Mutating a minibinder against dinitrogenase iron-molybdenum cofactor biosynthesis protein

The target is dinitrogenase iron-molybdenum cofactor biosynthesis protein.

Target sequence: MKIAVSATDGNMDAMVDMRFGRCAYFVIVEVEGNEIKGYEAVRNPSTAAMRGAGIQAAQMVANKGAEVVIAGNVGPNAFDVLSGAGLKIVTGVGGVTVREAVQKYLNGELRETRTPTPPGFGRGWGRRMGKGRRW

Starting binder: QRYGNLTVRERGGYIEFQFYDPDDDAYYGYFVPANASVEELRRLLERFERYYAATDSPEVRRALERAMEIARELIRERAAEERARQQ

Here is the predicted structure of the unmutated complex.
Amino acid sequence: MKIAVSATDGNMDAMVDMRFGRCAYFVIVEVEGNEIKGYEAVRNPSTAAMRGAGIQAAQMVANKGAEVVIAGNVGPNAFDVLSGAGLKIVTGVGGVTVREAVQKYLNGELRETRTPTPPGFGRGWGRRMGKGRRW
Amino acid sequence: QRYGNLTVRERGGYIEFQFYDPDDDAYYGYFVPANASVEELRRLLERFERYYAATDSPEVRRALERAMEIARELIRERAAEERARQQ
């Protein structure tokens, strides 16, 4: 299987990039059983996009045949593209390398994220008060 | 341990062969255990041969030729070690 990781550089020792749509690289890790066999590290062309970076990045990752995405934050538009393509999405991963993130996933230490991150990083998440309120 | 578009590193009990492919603007990494068996090294060699067949880049082809030379040398060394242990 292939696991896509948002990364700050193009190798397994790079840190996970907290951004999905504007991360520096995607590291597409090839795994066989619990063994990392190799990777493809692609510079993210969406890093400088004026609009739609998350959607473009999600389309590229899906087209690379990834089955899992590991990232810090994934916005709702990117999430919809990834989810619609059938990818498992793992968010909230930071402070670790690509290798560590993949190993944690293979060891069952990371949970699939089933809801998208709201637009505007952290804005209004703790302030949502129910249906019909601004967020 | 850089050989043009190939970098070879030993780290954490593994050998990494990393290629920079300028046509793709991408890095490709391949791992084998530092103590890999002959069979594991032969599988690595087959992966390099597939990449060689799939690329038109002269730089990547030269890097793969070097990586395949290294893999064949490791196979010869490991095969000799395996024979010695069976005696």

All structures and binding effects below are model predictions, and experiments might show something different.

1. The binder takes two mutations, Glu16→Trp and Phe31→Gln. In the starting design, the first parent, Glu16 hydrogen-bonds to target Tyr39. Phe31 lies against target Met12 and Ile36 through Tyr39, pairing its backbone with Lys37. The variant scores far below the parent, and the model cannot place it reliably on the target. Losing a hydrogen bond and a nonpolar contact together is a plausible cause, but the two effects cannot be separated.

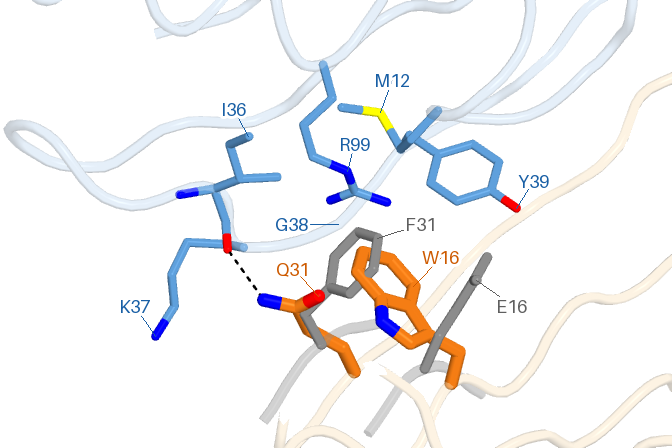
Phe31→Gln and Glu16→Trp, with old side chains in gray, new ones in orange, and target Met12, Ile36 through Tyr39 and Arg99 in blue. Dashes in these pictures mark polar contacts in a single prediction; the description keeps to bonds found in a majority of the models.

2. Tyr14→Trp is paired with Arg47→Ser. Binder Tyr14 only grazes target Glu35, while Arg47, on the first helix, forms a salt bridge with target Glu30, rests against target Lys37 and hydrogen-bonds to its backbone. The pair is predicted to destabilize the complex severely. No dependable bound arrangement emerges. Serine is probably too short to replace arginine's contacts, though the larger ring at position 14 may also contribute.

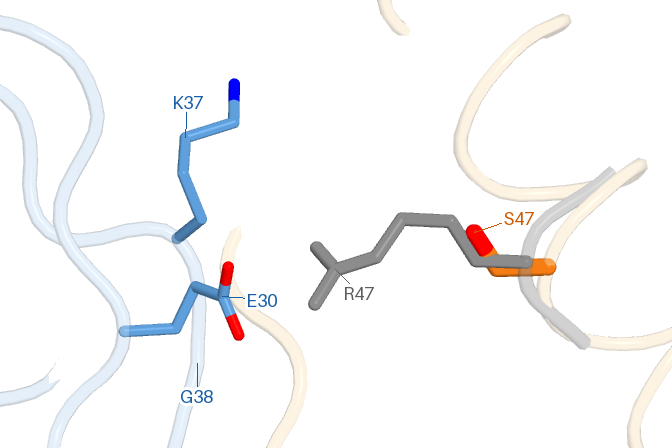
Arg47→Ser beside target Glu30, Lys37 and Gly38.

3. Phe31→Leu replaces the ring on the binder's fourth strand that contacts target Met12 and Ile36 through Tyr39. This variant scores far above the parent and takes its place. Leucine keeps the contacts with target Ile36 and Tyr39 and the backbone bond to Lys37. Elsewhere, binder Arg9 gains a salt bridge with target Asp13, binder Arg11 settles against that same aspartate, and binder Tyr14 bonds to the backbone of target Ile36, while binder Arg47 loses its bridge to target Glu30. A smaller side chain that is still hydrophobic may let the whole sheet seat better.

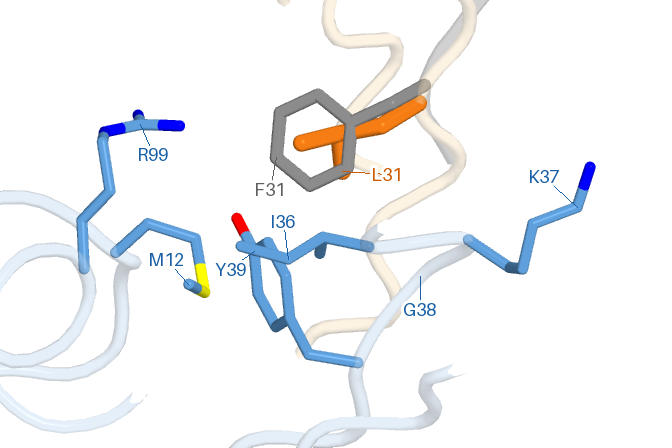
Phe31→Leu among target Met12, Ile36, Lys37, Gly38 and Tyr39.

4. Tyr27→Trp enlarges a fourth-strand residue whose backbone pairs with target Ala41. The score is essentially unchanged, so the parent stays. Tryptophan keeps that bond and adds contacts with target Tyr25, Ala41 and Arg43. The extra surface brings no evident benefit, which suggests that the backbone does the useful work here.

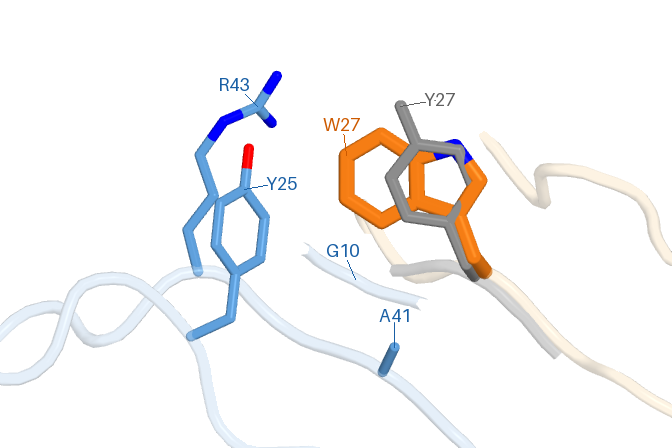
Tyr27→Trp with target Tyr25, Ala41 and Arg43.

5. Arg11→Met removes a second-strand charge that lies against target Asp13 and forms a salt bridge with it. By the model, this variant is less likely to bind than the parent. Methionine only brushes target Asp13 and Arg99, and binder Tyr14 loses its bond to target Ile36. The cost could come from the missing salt bridge, the lost hydrogen bond or a poor fit of methionine itself.

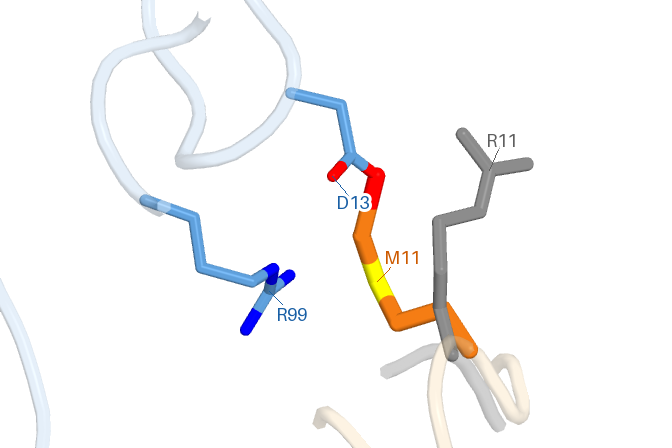
Arg11→Met near target Asp13 and Arg99.

6. Arg9→Glu reverses the charge of the other second-strand residue bridged to target Asp13. The variant scores about level with the parent and is not carried forward. Glutamate makes no lasting contact with the target. This bridge therefore seems dispensable, as exposed ion pairs often are when water can solvate both partners.

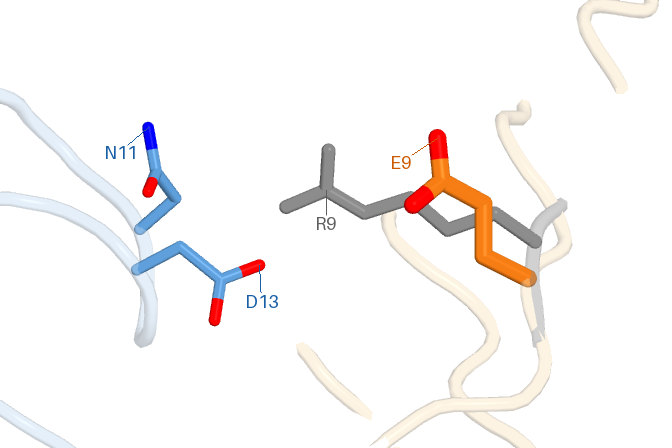
Arg9→Glu near target Asn11 and Asp13.

7. Glu16→Trp now comes alone. In the parent, this third-strand glutamate touches and hydrogen-bonds to target Tyr39, though it also sits near the like charge of target Asp13. The mutation is predicted to destabilize the complex. Tryptophan contacts target Met12, Asp13 and Arg99 instead, while binder Gln18 gains contact with target Tyr39 but loses its bond to the backbone of target Gly10. Added bulk and relief from charge repulsion apparently do not repay the lost hydrogen bonds.

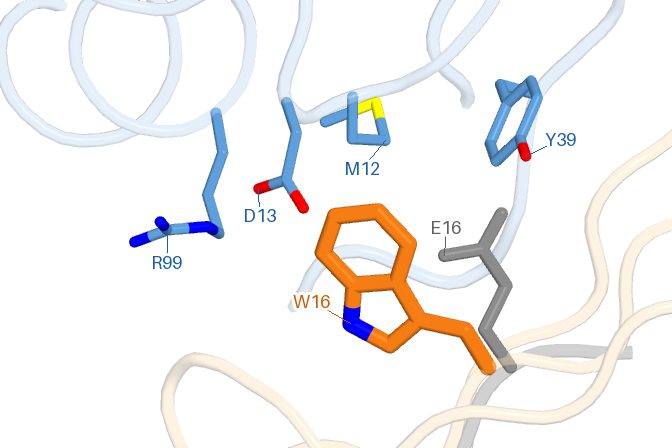
Glu16→Trp with target Met12, Asp13, Tyr39 and Arg99.

8. Arg47→Phe puts a ring in place of the helix residue that hydrogen-bonds to the backbone of target Lys37. The model finds the result far less likely to bind. Phenylalanine has no stable partner on the target, and the bond from binder Tyr14 to target Ile36 also disappears. Its side chain cannot donate a hydrogen bond, so this end of the interface probably loses an anchor.

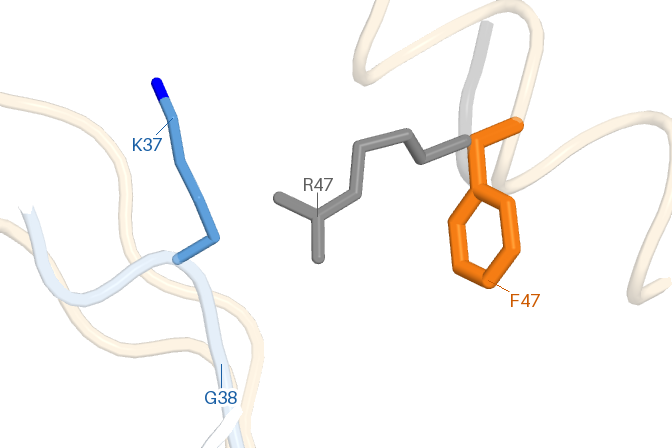
Arg47→Phe beside target Lys37 and Gly38.

9. Tyr14→Leu comes with Leu31→Trp. Binder Tyr14 leans on target Ile36 and bonds to its backbone, while Leu31 contacts target Ile36 and Tyr39 and pairs with Lys37. The score falls far below the parent's, and the model gives no trustworthy placement. Leucine lacks tyrosine's hydroxyl, and tryptophan may crowd a site where leucine already outscores phenylalanine. Either mutation could be responsible.

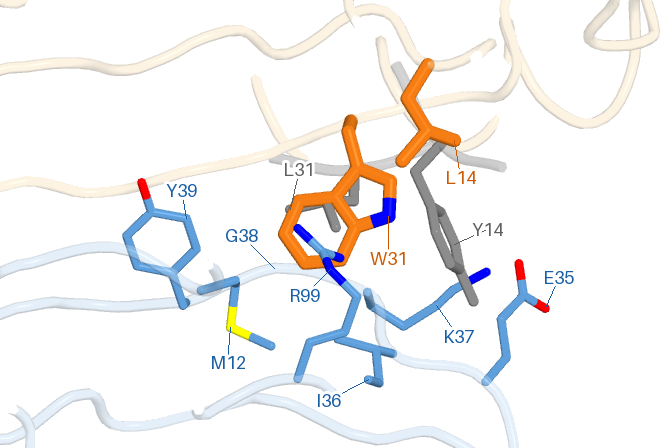
Leu31→Trp and Tyr14→Leu with target Met12 and Glu35 through Tyr39.

10. Tyr30→Ser shortens a fourth-strand residue that only skims target Lys37 and Gly38. The prediction is a large destabilization of the complex. Serine skims the same residues, so direct contacts do not explain it. Elsewhere, binder Arg9, Tyr14 and Arg47 lose their links to target Asp13, Ile36 and Lys37, respectively, although Arg47 regains its bridge to target Glu30. The ring may support the binder's own structure and thereby position other side chains.

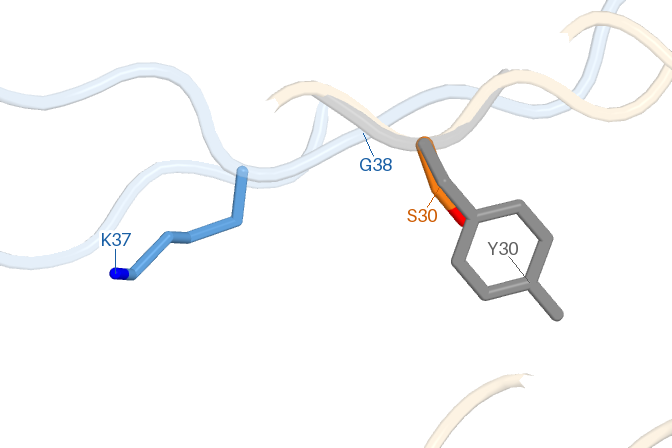
Tyr30→Ser next to target Lys37 and Gly38.

11. Glu16→Ile and Gly29→Trp alter two binder residues that hydrogen-bond to target Tyr39, with Gly29 doing so backbone to backbone. Binding becomes far less likely, by the model, which settles on no reliable complex. Isoleucine cannot make glutamate's polar contact, and a large ring replacing glycine could obstruct the pairing of the strands. With both changed, neither explanation is established.

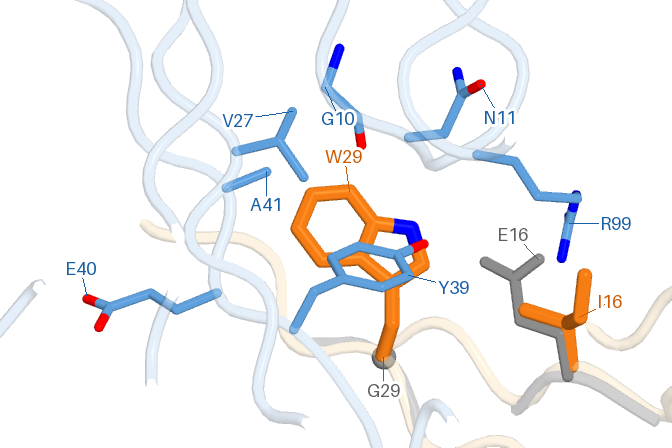
Gly29→Trp and Glu16→Ile, with the variant overlaid on the parent's pose, near target Val27, Tyr39, Glu40, Ala41 and Arg99.

12. Arg9→His is combined with Glu16→Phe. The old binder residues supply a salt bridge to target Asp13 and a hydrogen bond to target Tyr39, respectively. This variant scores far below the parent. Histidine hardly reaches Asp13, and phenylalanine meets target Met12 instead of Tyr39. Binder Gln18 gains contact with that tyrosine, while binder Tyr14 loses its bond to target Ile36. Variants 6 and 7 make position 16 the likelier culprit, although neither of these mutations is tested alone.

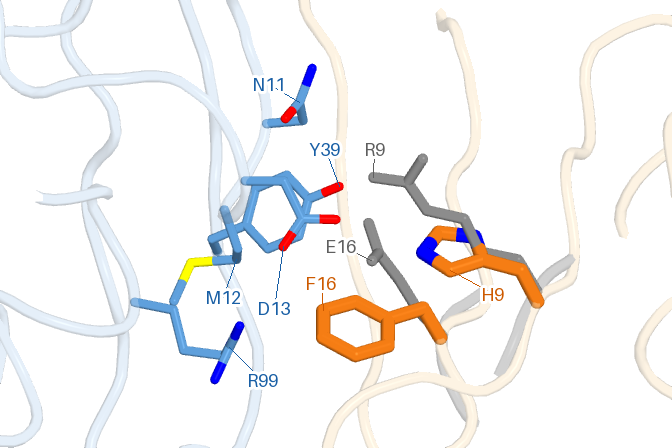
Glu16→Phe and Arg9→His with target Met12, Asp13 and Tyr39.

13. Arg47→Asn substitutes a short polar side chain for the one bonded to the backbone of target Lys37. It is predicted to destabilize the complex. Asparagine holds no persistent target contact, and binder Tyr14 again lets go of the backbone of target Ile36. Since asparagine can donate hydrogen bonds, this position seems also to need arginine's reach, its charge or both.

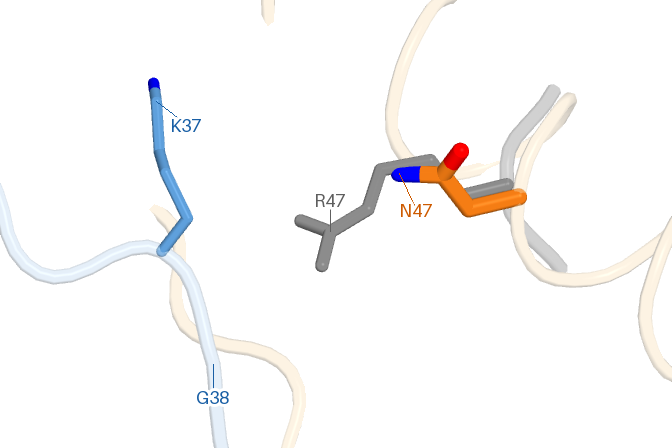
Arg47→Asn beside target Lys37 and Gly38.

14. Gly29→Ala and Leu31→Ile change the binder residues whose backbones pair with target Tyr39 and Lys37; the leucine also contacts target Ile36 and Tyr39. The variant scores below the parent. Both backbone bonds survive, alanine touches target Tyr39, and binder Tyr27 gains contact with target Ala41. Isoleucine, however, trades target Ile36 for Gly38, binder Arg11 loses its close fit against target Asp13, and binder Tyr14 loses its hydrogen bond. The added methyl or the branch nearer the backbone may shift how the strands meet.

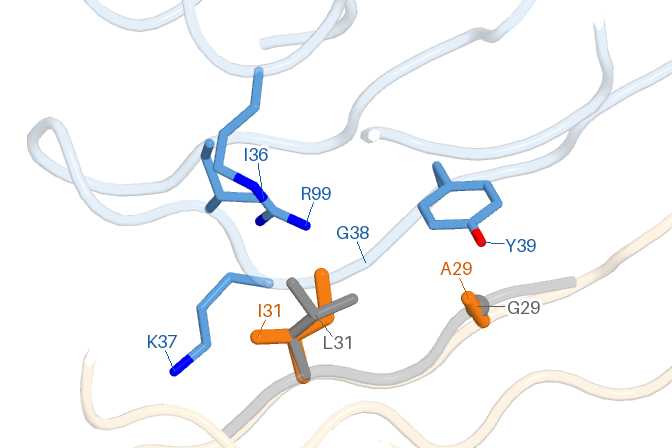
Leu31→Ile and Gly29→Ala along target Ile36 through Tyr39.

15. Arg11→Ala is paired with Glu40→Gln. Binder Arg11 forms a salt bridge with target Asp13, while binder Glu40, on the first helix, sits near the like charge of target Glu35. The pair is predicted to stabilize the complex, and this variant becomes the parent. Ala11 only grazes target Asp13 and Arg99, Gln40 lightly touches target Glu35, and binder Pro33 now rests against that glutamate. Removing repulsion between the two acids is a plausible reason, and alanine also takes a positive charge away from the vicinity of target Arg99. Neither mutation is isolated, but the Arg11 salt bridge is evidently not essential.

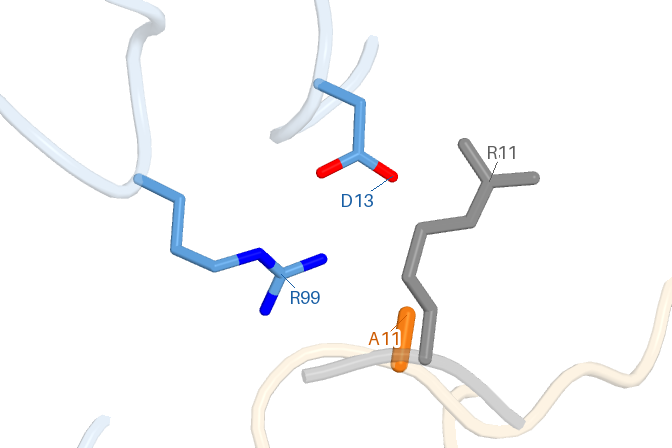
Arg11→Ala near target Asp13 and Arg99.

16. Tyr27→Trp returns on the new parent, together with Tyr30→Phe. Binder Tyr27 pairs its backbone with target Ala41, and Tyr30 makes glancing contact with target Lys37 and Gly38. Predicted stability is about the same, and the parent is kept. Tryptophan again contacts target Tyr25, Ala41 and Arg43, phenylalanine retains the glancing contacts, and binder Tyr28 gains a hydrogen bond to target Glu40. Read alongside variant 10, this suggests that the ring at position 30 matters more than its hydroxyl.

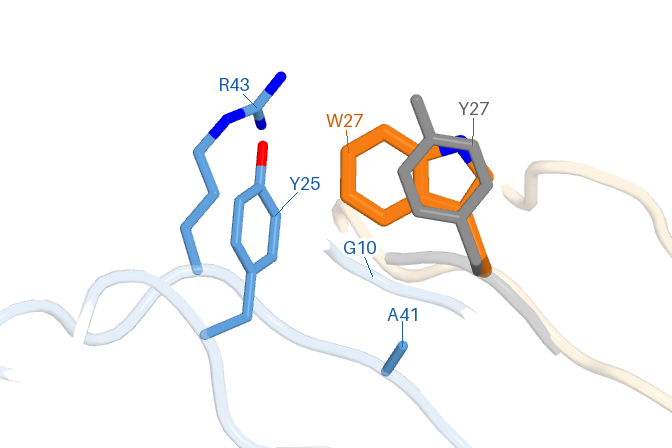
Tyr27→Trp with target Gly10, Tyr25, Ala41 and Arg43.

The best design overall is variant 15, which carries Arg11→Ala, Phe31→Leu and Glu40→Gln. It scores far above the starting binder, and its interface is predicted with confidence.

Final binder: QRYGNLTVREAGGYIEFQFYDPDDDAYYGYLVPANASVEQLRRLLERFERYYAATDSPEVRRALERAMEIARELIRERAAEERARQQ

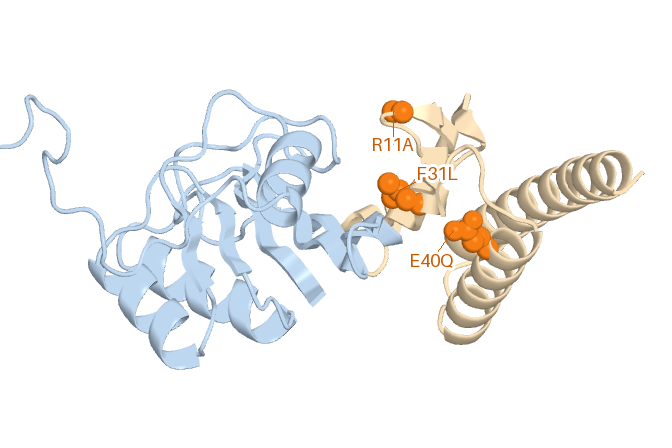
The whole final complex, with the target in pale blue, the binder in pale orange and the side chains that differ from the start as orange spheres.

Against this target, the predictions favor a binder strand that extends the target's sheet, with the backbones of binder Tyr27, Gly29 and Leu31 bonded to target Ala41, Tyr39 and Lys37. Position 31 does best with leucine, a medium-sized hydrophobic residue that meets target Ile36 and Tyr39. Position 30 appears to need an aromatic ring. Glycine is the safest choice at 29, although its replacements appear only alongside other mutations.

Around that strand, the model favors specific polar contacts: binder Arg47 reaching the backbone of target Lys37, binder Tyr14 bonding to the backbone of target Ile36, and binder Glu16 and Gln18 bonding to target Tyr39. In the final design, Glu16 also forms a salt bridge with target Arg99. A small residue at binder position 11 and a neutral one at 40 are favored as a pair.

The predictions argue against large aromatics at binder positions 16 and 31, serine at 30, and giving up arginine at 47. They are largely indifferent to extra bulk at 27 and to the salt bridge from 9, so a contact gained or lost is best judged by what happens to the rest of the interface.